# A nanobody against an Oleiphilus response regulator domain

The target was a response regulatory domain-containing protein from an unclassified Oleiphilus, possibly just one domain of it. The site comprised a loop, a short acidic helix, a strand and part of the helix beyond it.

Target sequence: MNILFVDDDRLIINAIQRNLRDTSWSIDSALSGPEALIKIEQGHYDVIVTDMSMPAMKGDRLLKEVRALDPSITRVILSGYADQSLQLDDAELAHRWLDKPCDAAYLAEVLQEIESERRLL

Starting nanobody (VHH): QVQLQESGGGLVQAGGSLRLSCAASGTTGIVENMGWYRQAPGKERELVAGITRDGITKYADSVKGRFTISRDNAKNTVYLQMNSLKPEDTAVYYCAVIIYYNGPRPYKQAYWGQGTQVTVSS

The predicted pose of the binder on its target:
């Protein structure tokens, strides 16, 4: 799978890439929503994993734009308790919502499940 | 694991009624949100109606007053009563649910049905 991680914290990105380096997955990253959108237009990704709280463009807005560009991309949001909305969640926005903190081992388990689900289609 | 069993679609004349059902099974999570989406040929999939576990509802403007969403929490089943159907209601209707999984690593996940055809003839 080709996976794009989006988080404005470089330390988080570096930790994810280090912990997933021994997988068969192609791991790419972006430090912002606008950077992620440029990468999606220029390449191919199976999964996007984005932090909700980012400067300029929050993860939910990013995923709306991603869906408009390529709805086949599996969309995952990482959110903290304070980021949670009281409004009705939209099943078109994301496929999964993960609570933070989300360590790399758990993220790998989720990505493996996503890979298995995509192969069944 | 999670399965969504949709039923109730079909062919109906304008002005008629249909009732869609969708049962979620195969999960130990809490079914938080349930809803119906539709996609007509050449159009984007749109929300028709959604309902929270506590019964808060939302409707697309085009169906308000004609469609009613309800749910049975004991059966994890959502219903869409569609009255006064119009040809423009013709679409594939999809059930979607959001399931919350509590535990040391809480998360939510969206699940989609296979879709059921609703055709409204004039």
């Amino acid at each position: 799978m080709n996976i794009l991680f989006v988080d404005d914290d470089r330390l988080i990105i570096n930790a994810i890439q280090r912990n997933l380096r021994d997988t068969s997955w192609s791991i790419d990253s972006a430090l912002s929503g606008p950077e992620a959108l440029i990468k999606i237009e220029q390449g191919h990704y199976d999964v996007i994993v984005t932090d909700m709280s980012m400067p300029a463009m929050k993860g939910d807005r990013l995923l709306k734009e991603v869906r408009a560009l390529d709805p086949s991309i599996t969309r995952v949001i990482l959110s903290g308790y304070a980021d949670q909305s009281l409004q009705l969640d939209d099943a078109e926005l994301a496929h999964r919502w993960l609570d933070k903190p989300c360590d790399a081992a758990y993220l790998a388990e989720v990505l493996q499940e996503i890979e298995s689900e995509r192969r069944l289609l | 694991q999670v399965q969504l069993q949709e039923s109730g679609g079909g062919l109906v004349q304008a002005g008629g009624s249909l009732r869609l059902s969708c049962a979620a099974s195969g999960t130990t999570g809490i079914v938080e949100n349930m809803g119906w989406y539709r996609q007509a040929p050449g159009k984007e999939r749109e929300l028709v109606a959604g309902i929270t576990r506590d019964g808060i509802t939302k409707y697309a403007d085009s169906v308000k007053g004609r469609f009613t969403i309800s749910r049975d929490n004991a059966k994890n089943t959502v219903y869409l009563q569609m009255n006064s159907l119009k040809p423009e209601d013709t679409a594939v209707y999809y059930c979607a649910v959001i399931i919350y999984y509590n535990g040391p690593r809480p998360y939510k996940q969206a699940y989609w049905g296979q879709g059921t055809q609703v055709t409204v003839s004039s």

Nothing was measured in a laboratory: all structures and effects came from computational prediction. Numbering is sequential along each chain, and residues belong to the binder unless marked as the target's.

Initially, CDR3 paired its backbone with target His95, Trp97 and Asp99, while framework Tyr37, Arg45 and Trp112 met the acidic helix around target Glu92. Each variant was built on, and compared with, the best design so far, called the incumbent.

## CDR3 along the target strand

The first variant combined Gly50→Ser in CDR2 with Lys108→Gly in CDR3. Gly50 had grazed target Leu88, while Lys108 had formed a salt bridge with target Asp89 and lain against target Trp97. The variant ranked worse. Ser50 reached target Leu88 and Gly108 kept the backbone hydrogen bond to target Trp97, but the pose shifted. Losing the lysine's charge and long aliphatic stem may have outweighed the new packing.

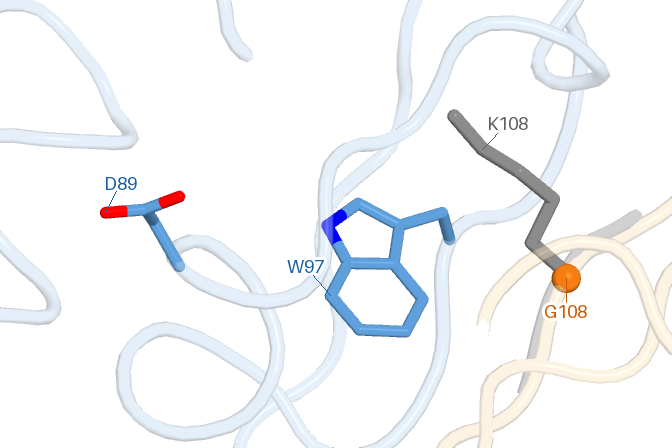
Lys108→Gly near target Asp89 and Trp97, with the old side chain gray, the new residue orange and target residues blue. The close-ups each come from a single predicted structure, whose polar contacts are dashed; the discussion ignores those that don't recur across predictions.

Arg105→Tyr and Lys108→Ser replaced the same lysine and an arginine that had bridged to target Asp103 and Glu109 while resting on target Tyr106. Predicted affinity fell sharply. No reliable pose emerged, though removing positive charges that faced acidic residues was a plausible cause.

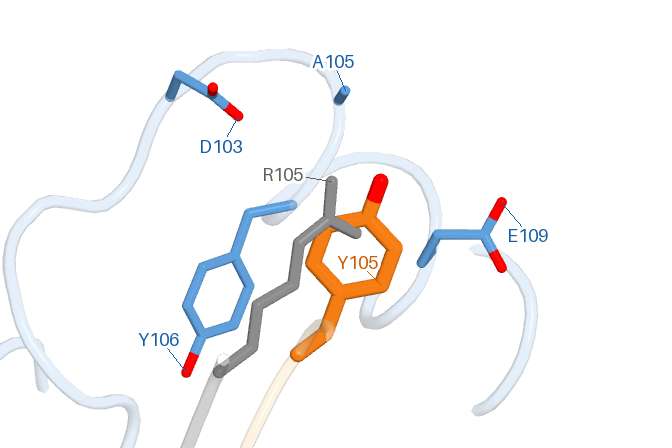
Arg105→Tyr beside target Asp103, Tyr106 and Glu109.

Arg105→Ser removed the same arginine, and Gln109→Leu replaced a glutamine that had hydrogen-bonded to target Arg96. The pair was predicted to be strongly deleterious. The binder could not be placed with confidence, so the loss of those polar contacts was only a possible explanation.

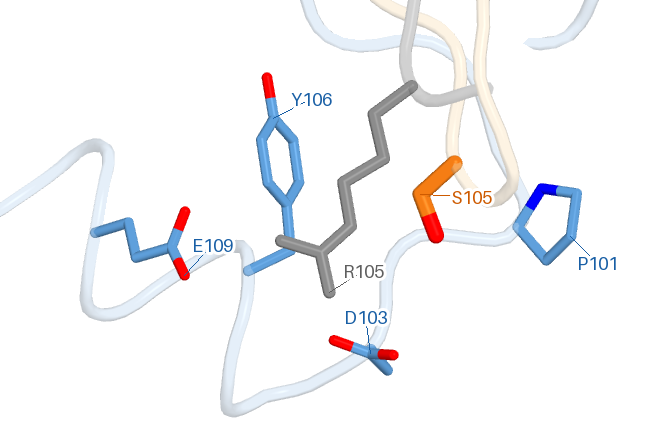
Arg105→Ser beside target Asp103, Tyr106 and Glu109.

Gln109→Arg changed that neighbor of target Arg96, together with Thr52→Asn in CDR2, where threonine had rested on target Leu88. This variant was predicted to improve binding and became the incumbent. Arg109 stayed against target Arg96 despite their like charges and formed a salt bridge with target Glu117, which probably helped. Asn52 only brushed target Leu88, but Lys58 settled onto that leucine, Leu47 met target Asp89, and Asn33 bonded to the backbone of target Gln87. Either replacement could have contributed.

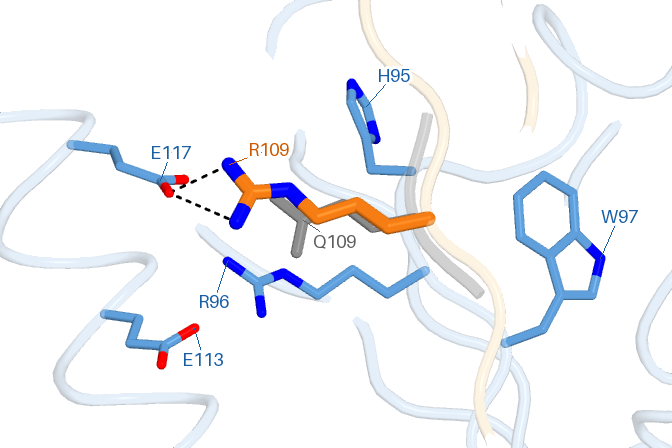
Gln109→Arg among target Arg96, Glu113 and Glu117.

Pro106→Ile and Tyr107→Phe altered CDR3 residues lying on target Asp99 and Leu98, respectively. They were predicted to be neutral and were not retained. The packing survived, as did the backbone hydrogen bond to target Asp99, suggesting that neither the proline ring nor the tyrosine hydroxyl was essential.

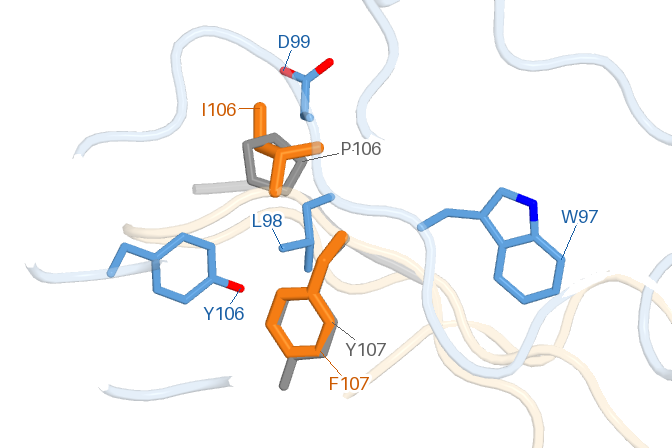
Pro106→Ile and Tyr107→Phe along target Trp97, Leu98 and Asp99.

Thr57→Asn changed a CDR2 residue at the fringe of target Leu88, and Arg105→Leu changed the partner of target Asp103 and Tyr106. The combination was predicted to impair binding. Asn57 remained peripheral, while Leu105 still lay against target Tyr106 but offered nothing to target Asp103. Leaving that carboxylate without its polar partner was the likely cost.

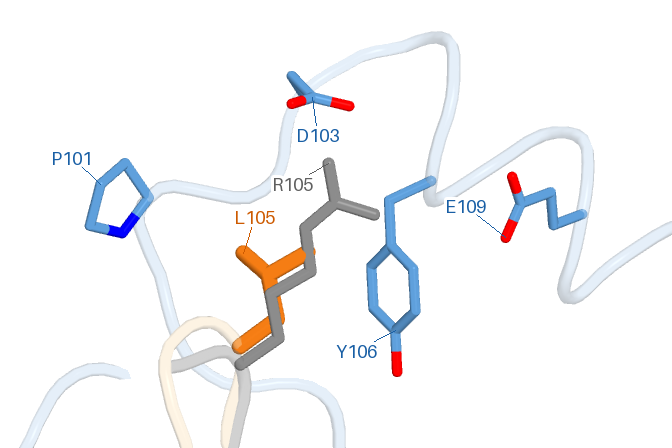
Arg105→Leu next to target Asp103 and Tyr106.

In Tyr100→Arg with Arg109→Glu, the tyrosine had lacked a steady contact, whereas the arginine had touched target Arg96 and Glu117. Predicted affinity was about unchanged, and the incumbent stayed. Arg100 formed a salt bridge with target Asp99. Glu109 formed one with target Arg96 but sat near target Glu117. Between these oppositely charged neighbors, either charge at position 109 apparently met both attraction and repulsion.

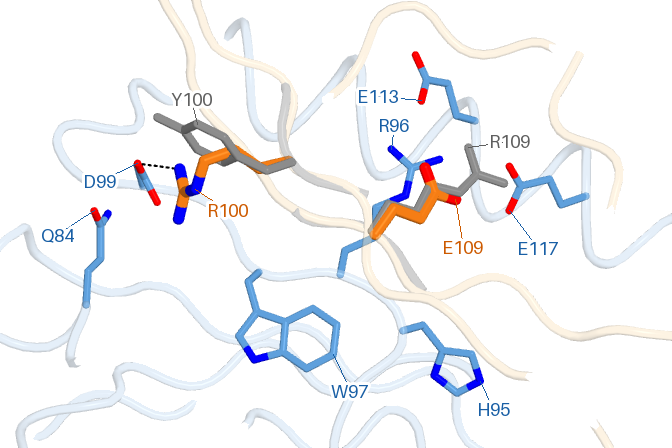
Arg109→Glu and Tyr100→Arg with target Arg96, Asp99 and Glu117.

## The target loop and the adjoining Trp97 surface

The next variant carried Asn52→Thr, Arg105→Tyr and Lys108→Ser. Asn52 had skimmed target Leu88, and Arg105 had engaged target Asp103 and Tyr106. In this incumbent, Lys108 lay against target Leu86 and Trp97 and bonded to the backbone of target Gln84. The variant ranked far worse. Thr52 stayed marginal, and Tyr105 lay on target Ala105, Tyr106 and Glu109 without bonding to target Asp103. Ser108 retained target Trp97 and bonded to target Gln87, but lost target Gln84 and Leu86, so its short reach may have contributed.

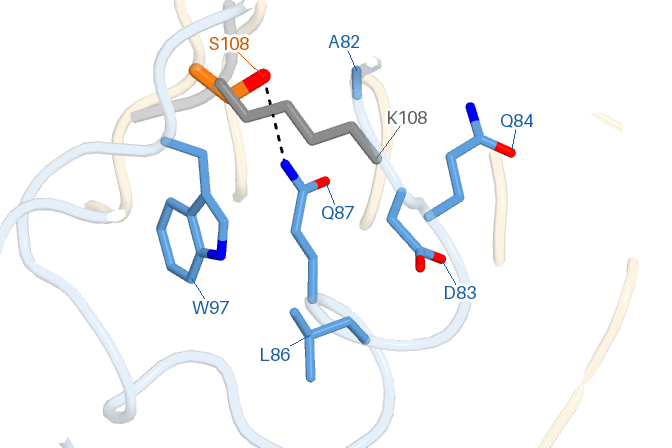
Lys108→Ser among target Gln84, Leu86, Gln87 and Trp97.

Gly50→Met, Tyr100→Trp and Lys108→Thr came together. The glycine had hardly reached target Leu88 and the tyrosine had no regular partner, while the lysine had spanned target Gln84, Leu86 and Trp97. The set was predicted to diminish binding greatly, and no dependable pose was found. A short, branched threonine probably could not substitute for lysine, although the added bulk elsewhere could also have interfered.

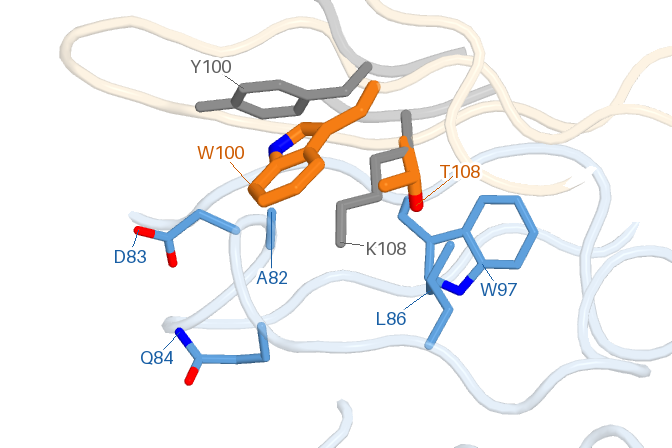
Lys108→Thr and Tyr100→Trp laid onto the incumbent's pose, near target Gln84, Leu86 and Trp97.

Ile98→Tyr and Pro106→Tyr put aromatic rings into CDR3. Ile98 had nestled among target Leu86, Asp90, Ala91 and Trp97, and Pro106 had paired with target Asp99. Predicted affinity dropped steeply, and the binder's placement became uncertain. Tyrosine may have been too large for the space around position 98, but its effect was not separated from that at 106.

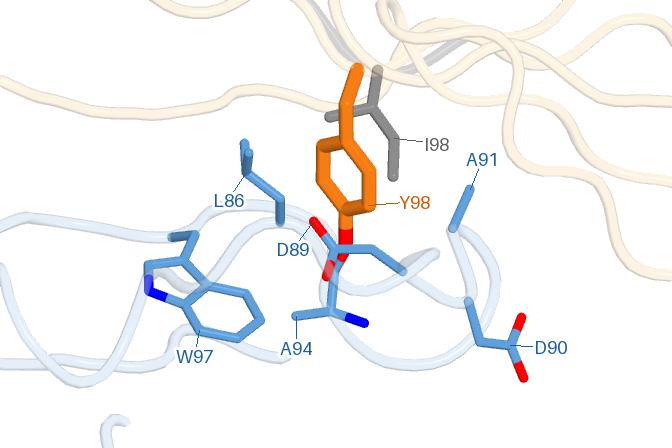
Ile98→Tyr amid target Leu86, Asp90, Ala91 and Trp97.

Ala96→Ile enlarged a residue just within reach of target Ala91, while Lys108→Trp replaced the lysine contacting target Gln84, Leu86 and Trp97. Together they were predicted to impair binding severely. Trp108 kept target Leu86 and the backbone pairing, but lost the packing against target Trp97 and the bond to target Gln84. Ile96 and several other residues now met target Leu88, suggesting that the extra bulk had rearranged the fit against the loop.

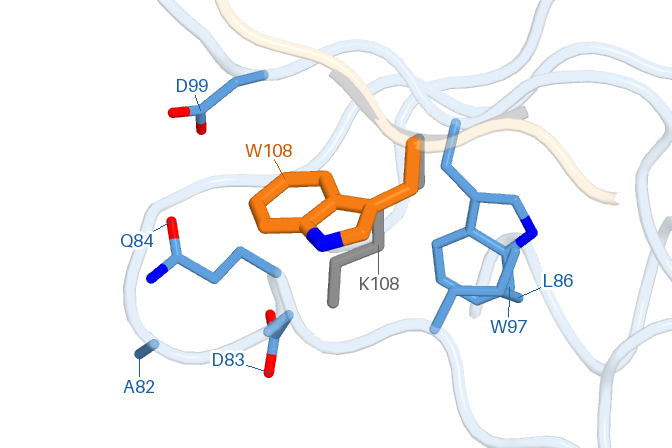
Lys108→Trp beside target Gln84, Leu86 and Trp97.

## CDR1, CDR2 and their target leucines

Gly50→Phe, Ile56→Trp and Lys58→Arg all lay in CDR2. Gly50 and Ile56 had only skirted target Leu88, whereas Lys58 had leaned on it and formed a salt bridge with target Asp89. The variant ranked much worse. Phe50 reached target Leu88, but Trp56 stayed peripheral, Arg58 lost the salt bridge, and Leu47 left target Asp89. The larger side chains may have kept the loop from seating properly.

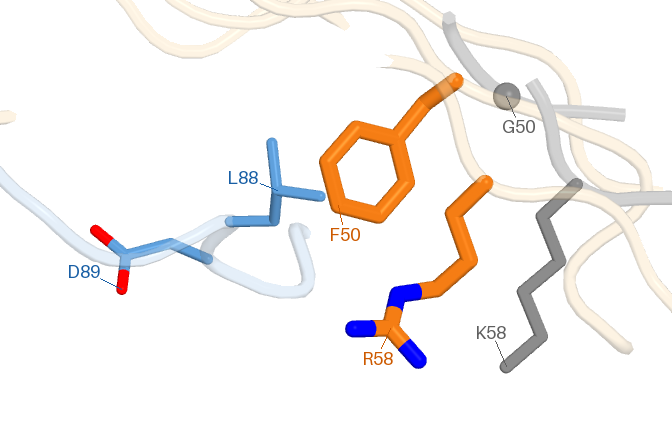
Lys58→Arg and Gly50→Phe facing target Leu88 and Asp89.

Gly50→Ala added a methyl group at the edge of target Leu88, and Arg105→Tyr replaced the CDR3 arginine contacting target Asp103 and Tyr106. Predicted affinity rose, and both replacements entered the incumbent. Ala50 and Asn52 now packed against target Leu88, while Tyr105 hydrogen-bonded to target Asp103 and lay against it and target Tyr106. The methyl plausibly filled a small gap, and tyrosine offered both a ring and a polar tip. The earlier losses with Tyr105 therefore seemed more attributable to the accompanying Lys108→Ser.

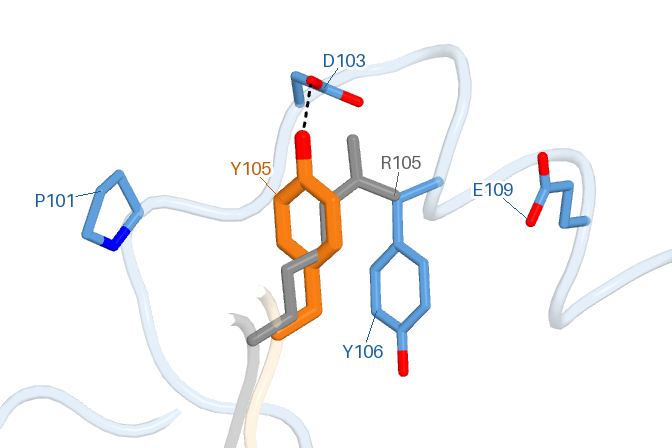
Arg105→Tyr with target Pro101, Asp103, Tyr106 and Glu109.

Thr28→Ser changed a CDR1 residue with no lasting target contact, and Ile51→Leu a CDR2 residue that had scarcely met target Leu88. The pair was predicted to be deleterious. The contacts were unchanged and did not explain the result.

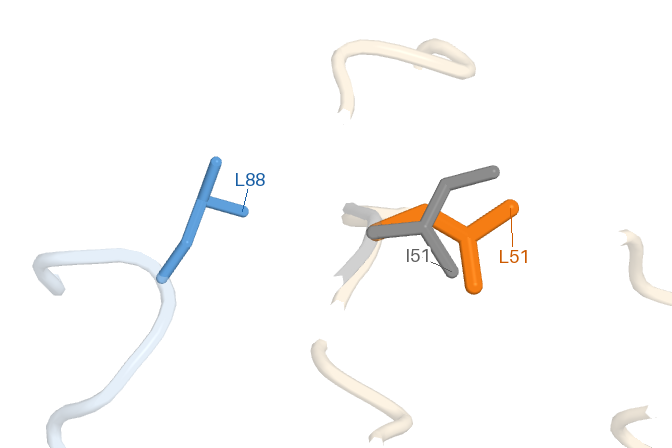
Ile51→Leu near target Leu88.

Glu32→Leu in CDR1 was combined with Tyr100→Arg and Asn102→Gly in CDR3. Glu32 had grazed target Leu86, and the others had made no steady contact. The variant was predicted to boost binding and became the incumbent. Leu32 packed against target Leu86, Asn33 gained a hydrogen bond to the backbone of target Leu88, and Lys108 switched from the backbone of target Gln84 to its side chain. Arg100 and Gly102 found no consistent partners. Exchanging a carboxylate for a hydrophobic group beside a leucine was the likeliest benefit, though it was not tested alone.

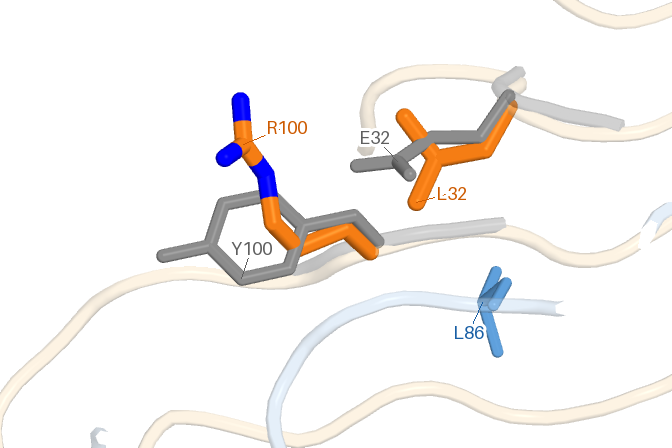
Glu32→Leu and Tyr100→Arg with target Leu86.

## CDR3 near target Asp103 and Tyr106

Thr57→Leu, Ile98→Leu and Tyr105→Phe were tried together. Thr57 had bordered target Leu88, Ile98 had sat among target Leu86, Asp90, Ala91 and Trp97, and Tyr105 had bonded to target Asp103. The set was predicted to be highly deleterious and gave no trustworthy pose. Altered branching at 98 and the missing hydroxyl at 105 were both possible causes.

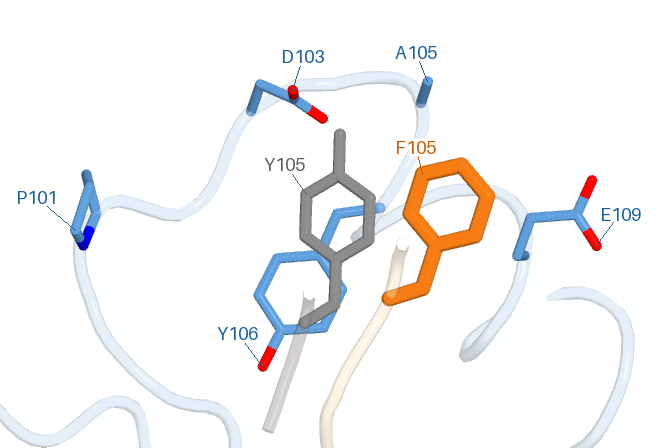
Tyr105→Phe near target Asp103, Tyr106 and Glu109.

Tyr105→Phe was also paired with Arg109→Gly, removing the hydroxyl that had met target Asp103 and the side chain that had engaged target Arg96 and Glu117. This variant ranked far worse. Phe105 still packed against target Asp103 and Tyr106 and gained a backbone hydrogen bond to the latter, but the bond to the aspartate was gone. Gly109 made only glancing contacts, although Tyr111 now rested on target Arg96. Lost polar interactions at either position could have accounted for the drop.

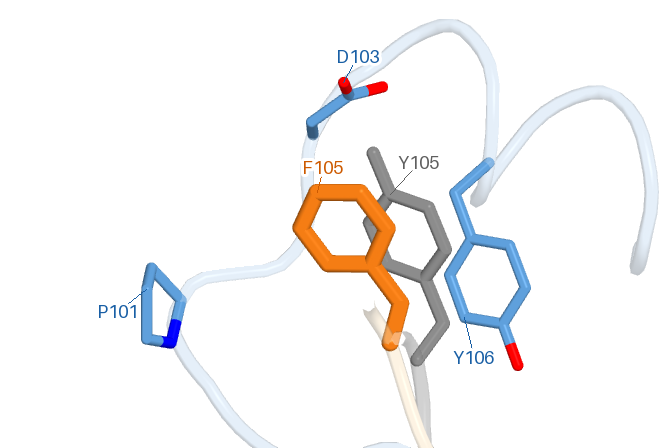
Tyr105→Phe beside target Pro101, Asp103 and Tyr106.

Ala96→Thr, Tyr105→Leu and Tyr107→Trp replaced residues that had, respectively, brushed target Ala91, engaged target Asp103 and Tyr106, and lain on target Leu98. Predicted affinity fell substantially, with no credible pose to inspect. Leucine's side chain could not hydrogen-bond to target Asp103, which may have mattered here as it seemed to earlier, but crowding at 96 or 107 was also possible.

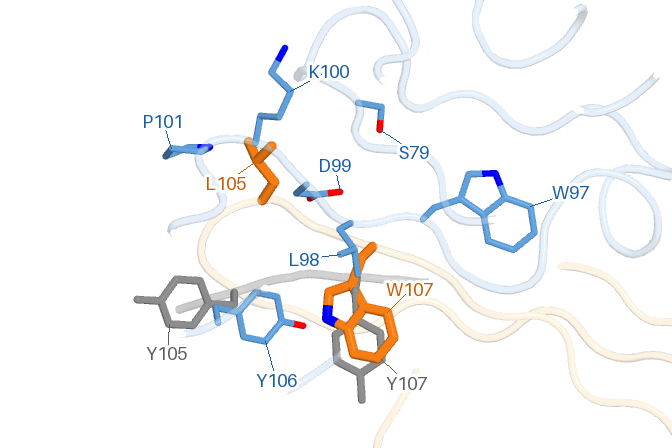
Tyr105→Leu and Tyr107→Trp laid onto the incumbent's pose, near target Leu98, Pro101 and Tyr106.

## The whole interface

The best design carried Glu32→Leu, Gly50→Ala, Thr52→Asn, Tyr100→Arg, Asn102→Gly, Arg105→Tyr and Gln109→Arg. It ranked far better than the start, and its interface was predicted with confidence.

Final sequence: QVQLQESGGGLVQAGGSLRLSCAASGTTGIVLNMGWYRQAPGKERELVAAINRDGITKYADSVKGRFTISRDNAKNTVYLQMNSLKPEDTAVYYCAVIIRYGGPYPYKRAYWGQGTQVTVSS

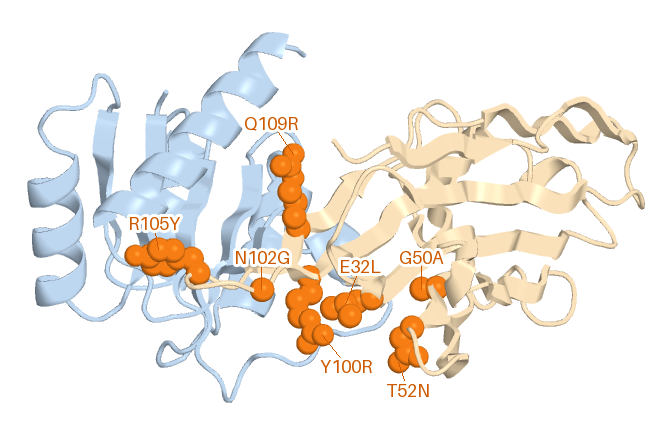
The final complex, with the target pale blue, the binder pale orange and side chains that differ from the start as orange spheres.

The predictions favored a CDR3 paired with the target strand through the backbones of residues 106, 108 and 110, with Ile98 and Lys108 covering target Leu86 and Trp97. Position 105 did best with a side chain able both to pack against target Tyr106 and to bond to target Asp103, as tyrosine did. Position 109 accepted either arginine or glutamate.

At the target loop, the favored arrangement had hydrophobic Leu32 on target Leu86, small Ala50 on target Leu88 and positive Lys58 beside target Asp89. Framework Tyr37, Arg45 and Trp112 held the acidic helix but were never varied.

The predictions argued against replacing Ile98 or Lys108, crowding CDR2 with large side chains, removing the polar tip at 105, or placing glycine or leucine at 109. Because every variant combined replacements, these preferences remained inferences about the individual positions.